Edits to a minibinder against a Geodermatophilaceae PKD domain-containing protein

The starting design is a 66-residue minibinder: MKKIERYELIVDDLELPEAFEMYEMLKSNGTLEYFAGEDAISVTPIDYKISKDGKSLILIYDVEVD

Its target is a PKD domain-containing protein from Geodermatophilaceae, possibly a single domain of it: MFSYFERLPLPQLTTQHQPPGNGLSGLPVIFYTESPTTQTFTVDIRGFSVVIEATAEQFTWHTGDPTGQLVTTDPGLPYPDQTIEHSYRSGTYTAYLTVTWGATFTVDGSAAADVPGTTTTDGPPVTFDVLQARPVLTNSYD

In silico complex, binder last:
């Protein structure tokens, strides 16, 4: 089963971030994906109808900075319900998401069984700047 | 006698939707760490505004000077 699972066209999940354009040093960037985390495939194997259900089990968020990566079991949530945040210094960063997939299968509508092993997909990179605010003295008070 | 200095922290080169979302997230966060080289300075803005052209976010904070 793993060889059939491994060859399936599993989706490459997108990295979404907030703020959606540039970030700000000192304000954590929010990561999430709205891409589907479950995918079902039907294949014919020697006259049997095999249904494979792939599920995202682990999310590895490559941050593109010295931290390297964040590992979660959830796909994140956007503001204001965010669960995944990362703080950057000012600079330009490229982030992407590696998903670890597990699967179950049925043969001609049998009870589901686990596919032994996992496989991974890498999503497309996203590049963004993290800006630095600049201070300007405007007034002095006694 | 203590003195108060008022500063603007200015974030330029934004698009209007970006500035608005950044403003909302900053209000929720409450503080901003500003980096001066290796030093981190925590500021708590007392006010926020977006420039008329929508391309800058301005945070206003005060510093007590001895």

All structures and outcomes here are computed predictions, untested by experiment.

The binder's first strand pairs with target R134 to Y141 through the backbones of I4, R6, E8 and I10, and binder D12 forms a salt bridge with target R134. Its first helix lies across target Q18 to L27 and reaches target Y79. Each round edits the best binder so far, called the parent sequence.

Round 1 tries R6Y+Y34I. R6 pairs with target T138 and N139, and Y34 touches target P135. Predicted engagement falls relative to the parent sequence. Y6 loses target N139, I34 has no stable contact, and binder I4 releases target Y141, suggesting a frayed strand end.

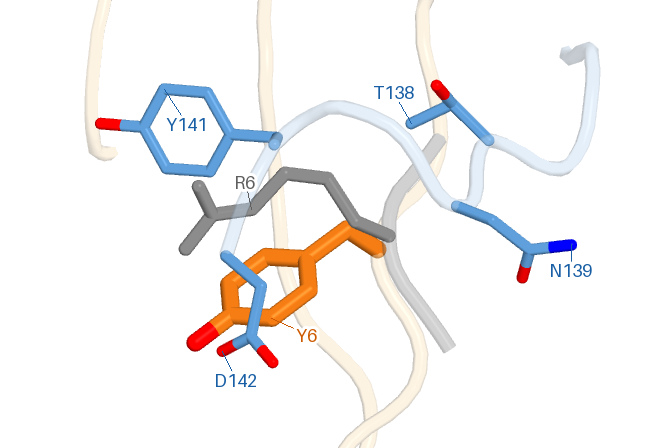
R6Y near target T138, N139, Y141 and D142, with the old side chain gray, the new orange and target residues blue. These views use one predicted model apiece and draw its polar contacts as dashes; a bond that most other predictions lack is treated as absent in the text.

Round 2 makes K3Y+R6Y+E33R, changing R6 again alongside K3, which grazes target Y141, and E33, which grazes target S25. The variant is predicted to be the weaker binder. Pairing with target N139 and Y141 is again lost, which points to the shared R6Y without isolating it.

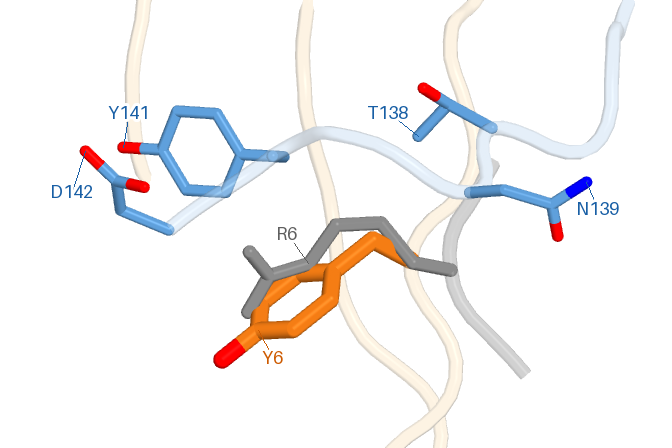
R6Y beside target T138, N139, Y141 and D142.

Round 3 tests E5D+L9I+E24I. E5 touches target L137, L9 target A133 and P135, and E24 target Y79. Predicted binding is judged worse. D5 adds a hydrogen bond to target S140, but binder I10 unpairs from target R134, perhaps because the beta-branched I9 shifts the strand.

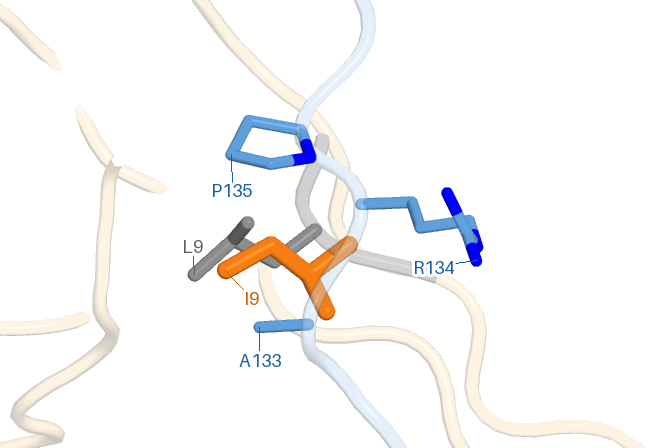
L9I beside target A133, R134 and P135.

Round 4 brings I4V+L9Q, at residues resting on target Y141 and on target A133 and P135, respectively. Modelled engagement drops sharply. No reliable bound arrangement emerges, so a poor fit of polar glutamine against this nonpolar patch is only a guess.

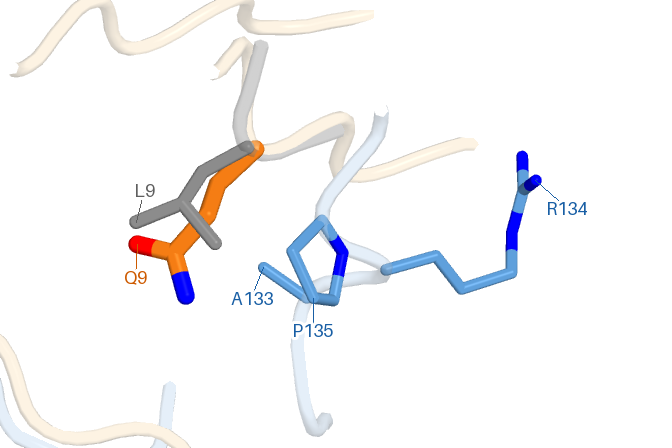
L9Q with target A133, R134 and P135.

Round 5 tries Y7W+E21F+M25Q. Y7 lies on target V136 and L137, E21 hydrogen-bonds to target Q18, and M25 spans target Q18, P19, L27, I30 and Y79. The variant is predicted to bind more strongly and becomes the parent sequence. W7 adds target P135 and F21 meets target P19 and Y79, while Q25 keeps only target L27 and Y79. Aromatic rings pack well on prolines, which may explain the gain.

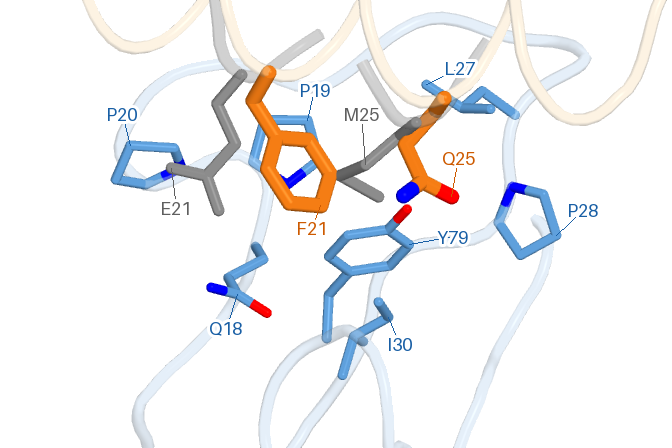
M25Q and E21F among target Q18, P19, P20, L27 and Y79.

Round 6 makes I10Q+F21S+M22Y. I10 pairs with target R134, F21 covers target P19 and Y79, and M22 nestles among target P19, G23, L24 and L27. Computed binding is far worse, with no dependable placement. Lost nonpolar surface or crowding by the rigid tyrosine could be responsible.

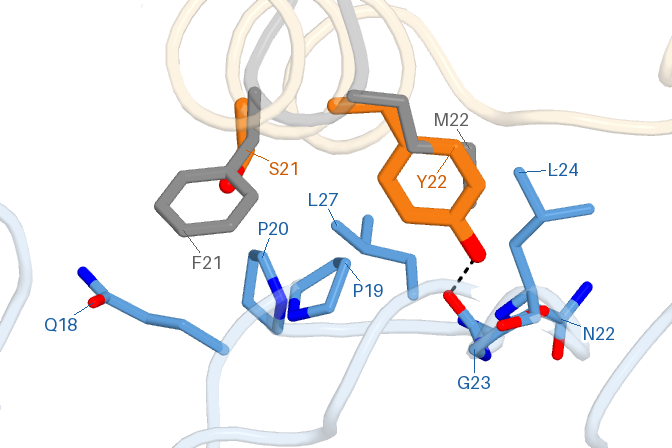
M22Y and F21S near target P19, G23, L24 and L27.

Round 7 tests E8D+V11F+D13E. E8 pairs with target V136, V11 sits among target L24, L131 and A133, and D13 skims target N22 and L131. Predicted engagement is greatly reduced. D8 stays paired, but F11 trades target L131 for Q132 and binder L32 leaves target L24, so the ring may be too large.

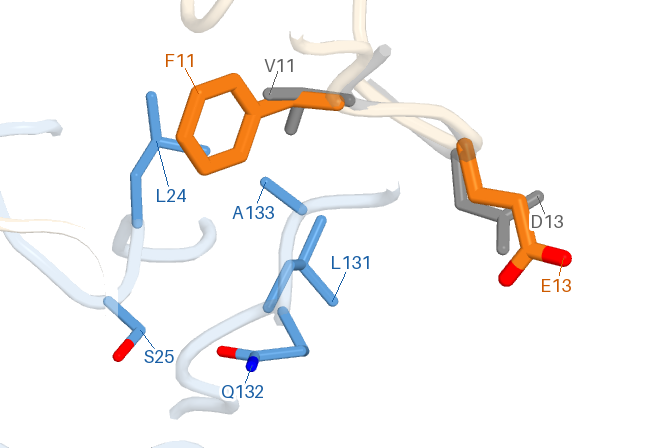
V11F and D13E near target L24, L131, Q132 and A133.

Round 8 brings E18M+F21T+Q25Y. E18 hydrogen-bonds to the backbone of target N22, while F21 and Q25 share target Y79. The variant is expected to be a much weaker binder. M18 loses the bond and T21 leaves target Q18 and Y79, losses that plausibly outweigh Y25 reaching target I30.

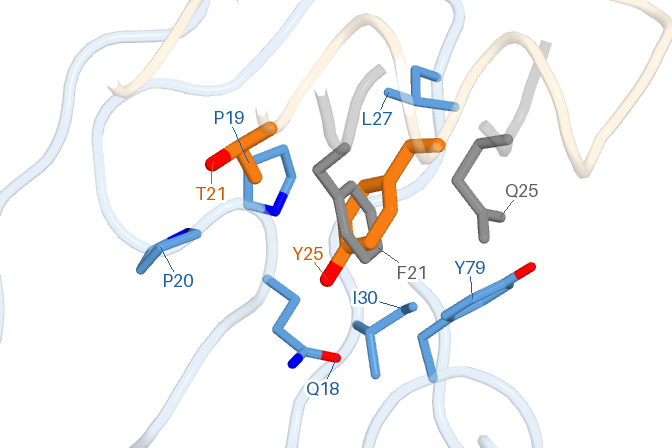
Q25Y and F21T near target P19, L27, I30 and Y79.

Round 9 tries W7F+E18S+L32W. W7 covers target P135 to L137, E18 meets target G21 and N22, and L32 touches target L24 and G26. Predicted binding is worse. S18 and W32 both hydrogen-bond to the target backbone, but binder F7 and Y34 lose target P135, which may matter more.

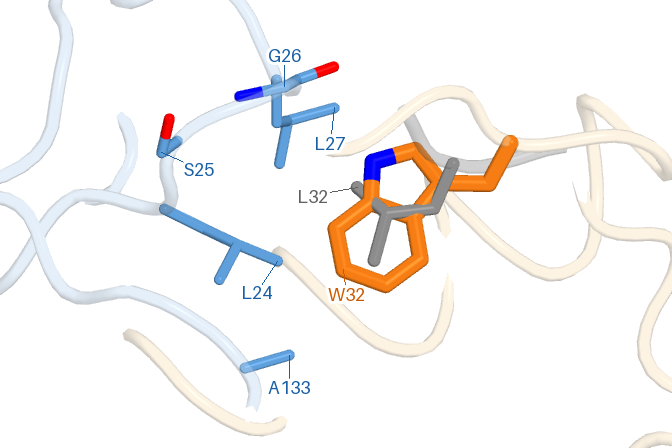
L32W beside target L24, G26 and A133.

Round 10 makes F21V+L26F+I60R. F21 rests on target Q18, P19 and Y79, L26 brushes target L24 and L27, and I60 has no lasting contact. Computed engagement falls steeply. The complex is too uncertain to explain why, though losing the ring at position 21 is one candidate.

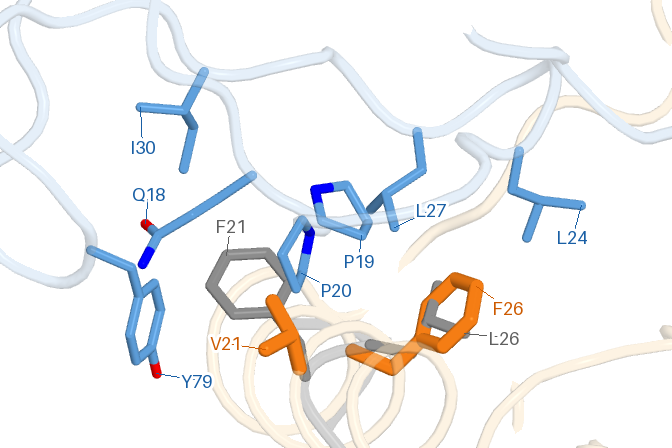
F21V and L26F near target P19, L24, L27 and Y79.

Round 11 tests R6H+L26F+F35S. R6 pairs with target T138 and N139, L26 brushes target L24, and F35 leans on target S25 and R89. The variant is predicted to bind far more weakly. H6 keeps the arginine's contacts, F26 presses on target L24, and S35 loses the ring's packing. That loss, or bulk at position 26, may be the cost.

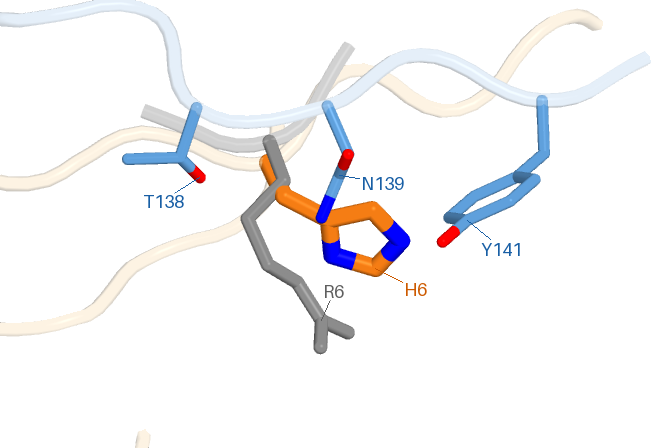
R6H beside target T138, N139 and Y141.

Round 12 brings I4V+E8N+E18P, at residues hydrogen-bonded to target Y141, V136 and N22, respectively. Modelled binding is judged far worse. V4 and N8 preserve their contacts, whereas P18 touches only target P20. Proline cannot replace the glutamate's hydrogen bond and may alter the start of the helix.

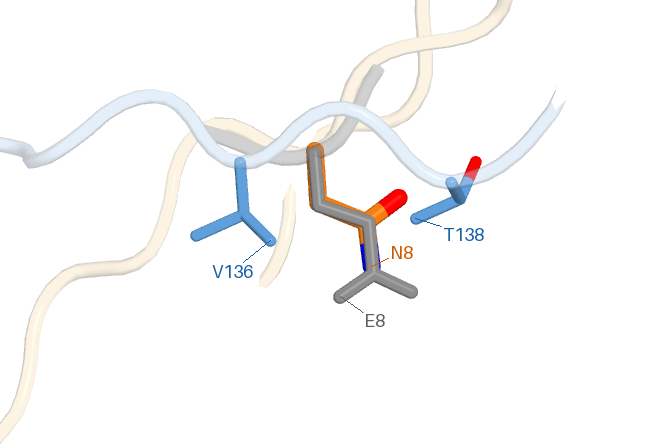
E8N beside target V136 and T138.

Round 13 tries I4H+W7S+Q25L. I4 pairs with target Y141, W7 covers target P135 to L137, and Q25 touches target L27 and Y79. Predicted engagement is reduced. L25 adds target P19, but H4 and S7 disengage and binder R6 unpairs, suggesting that side-chain packing supports the backbone pairing.

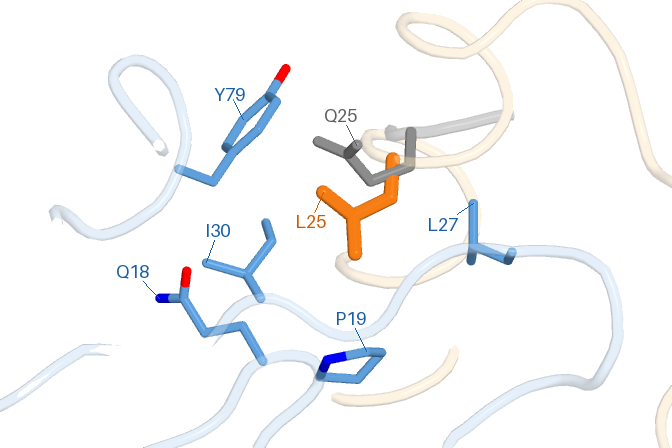
Q25L near target P19, L27 and Y79.

Round 14 makes E24K+S28D+T31G, at residues without a steady hold on the target. The variant is the stronger predicted binder and becomes the parent sequence. Binder K24 packs against target Y79, binder N29 hydrogen-bonds to it, and binder L26 settles on target L27, which G31 only grazes. Glycine may let the helix end adjust, though no edit is isolated.

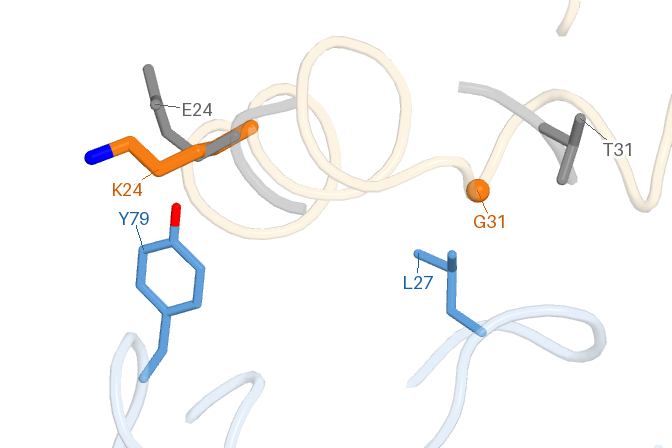
E24K and T31G near target L27 and Y79.

Round 15 tests D13N+L16P+G31T. D13 skims target N22 and L131, L16 has no stable contact, and G31 grazes target L27. Computed binding is worse. T31 packs against target L27, while binder K24 and N29 give way to D28 at target Y79. Proline or the restored threonine may reposition the helix.

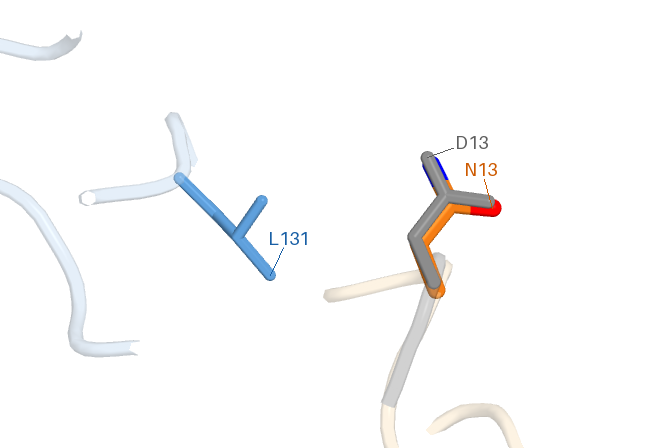
D13N beside target L131.

Round 16 brings K3Y+N29L. K3 lightly touches target S140 to D142, and N29 hydrogen-bonds to target Y79. Predicted engagement is much reduced. L29 packs against that tyrosine and binder D28 takes over the bond, so the contacts do not explain so large a drop.

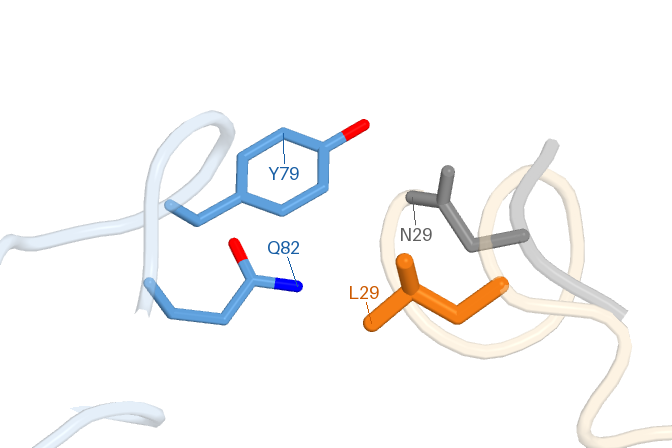
N29L near target Y79 and Q82.

Round 17 tries Y34Q+L59A. Y34 now rests on target G26, and L59, in the third strand, has no lasting target contact. The variant is predicted to bind more strongly and becomes the parent sequence. Q34 adds a hydrogen bond to the backbone of target G26, and binder D28 replaces N29 at target Y79. A flexible amide plausibly suits exposed backbone, though L59A may contribute.

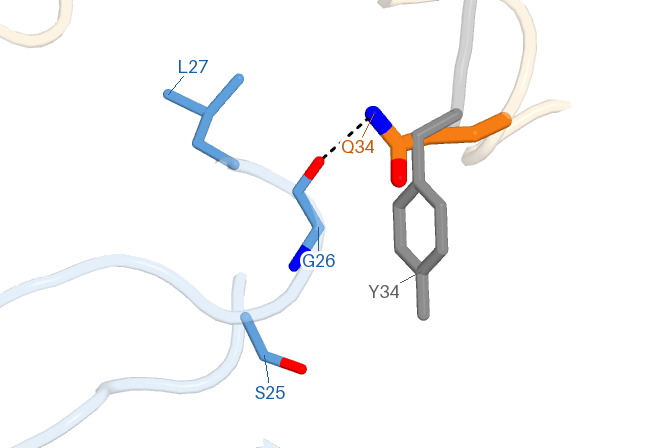
Y34Q beside target S25, G26 and L27.

Round 18 makes P17K+Y61F, at residues that just reach target P20 and P135, respectively. Predicted binding is judged far worse. K17 has no stable contact and F61 stays marginal, while binder V11 loses target L131 and binder Q25 loses target Y79. An indirect effect on the binder's shape is possible.

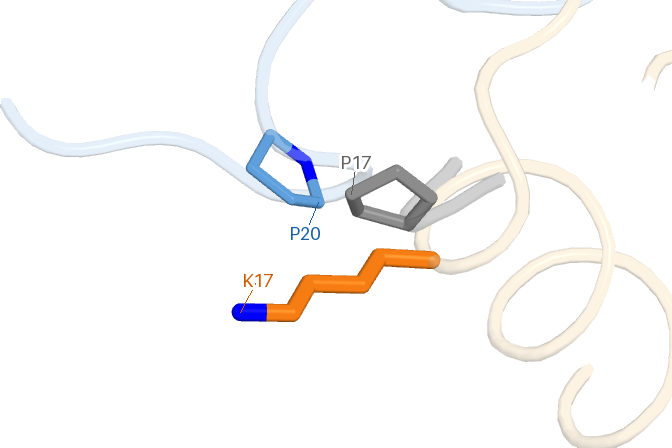
P17K beside target P20.

The best design comes from round 17, carries Y7W+E21F+E24K+M25Q+S28D+T31G+Y34Q+L59A, and is predicted to bind far better than the start, with a confidently modelled interface: MKKIERWELIVDDLELPEAFFMYKQLKDNGGLEQFAGEDAISVTPIDYKISKDGKSLIAIYDVEVD

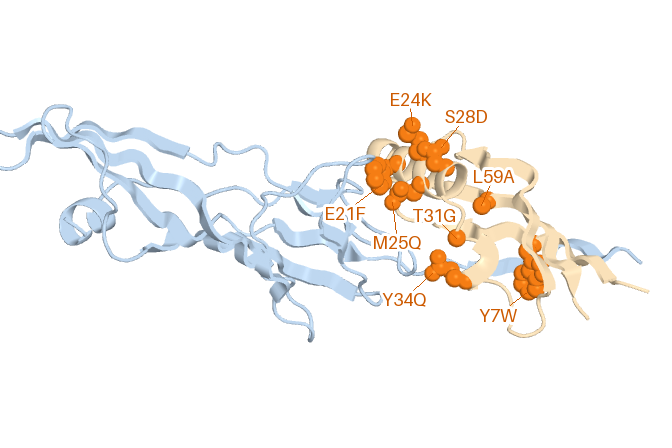
The final complex, with the target pale blue, the binder pale orange and side chains changed from the start as orange spheres.

The predictions favor a binder strand paired with target R134 to Y141 through positions 4, 6, 8 and 10. Along it they favor tryptophan at 7 over target P135, leucine at 9, a compact valine at 11 and an acid at 12 facing target R134. On the helix they favor glutamate at 18 for the backbone of target N22, an aromatic ring at 21 against target P19 and Y79, methionine at 22 in the target loop, and polar side chains at 28 and 29 near target Y79. Glutamine at 34 suits the backbone of target G26.

The predictions disfavor designs with tyrosine at 6, phenylalanine at 11 or 26, small side chains at 21, leucine at 29, or new prolines early in the helix. Because every round combines edits, each single-position preference remains an inference.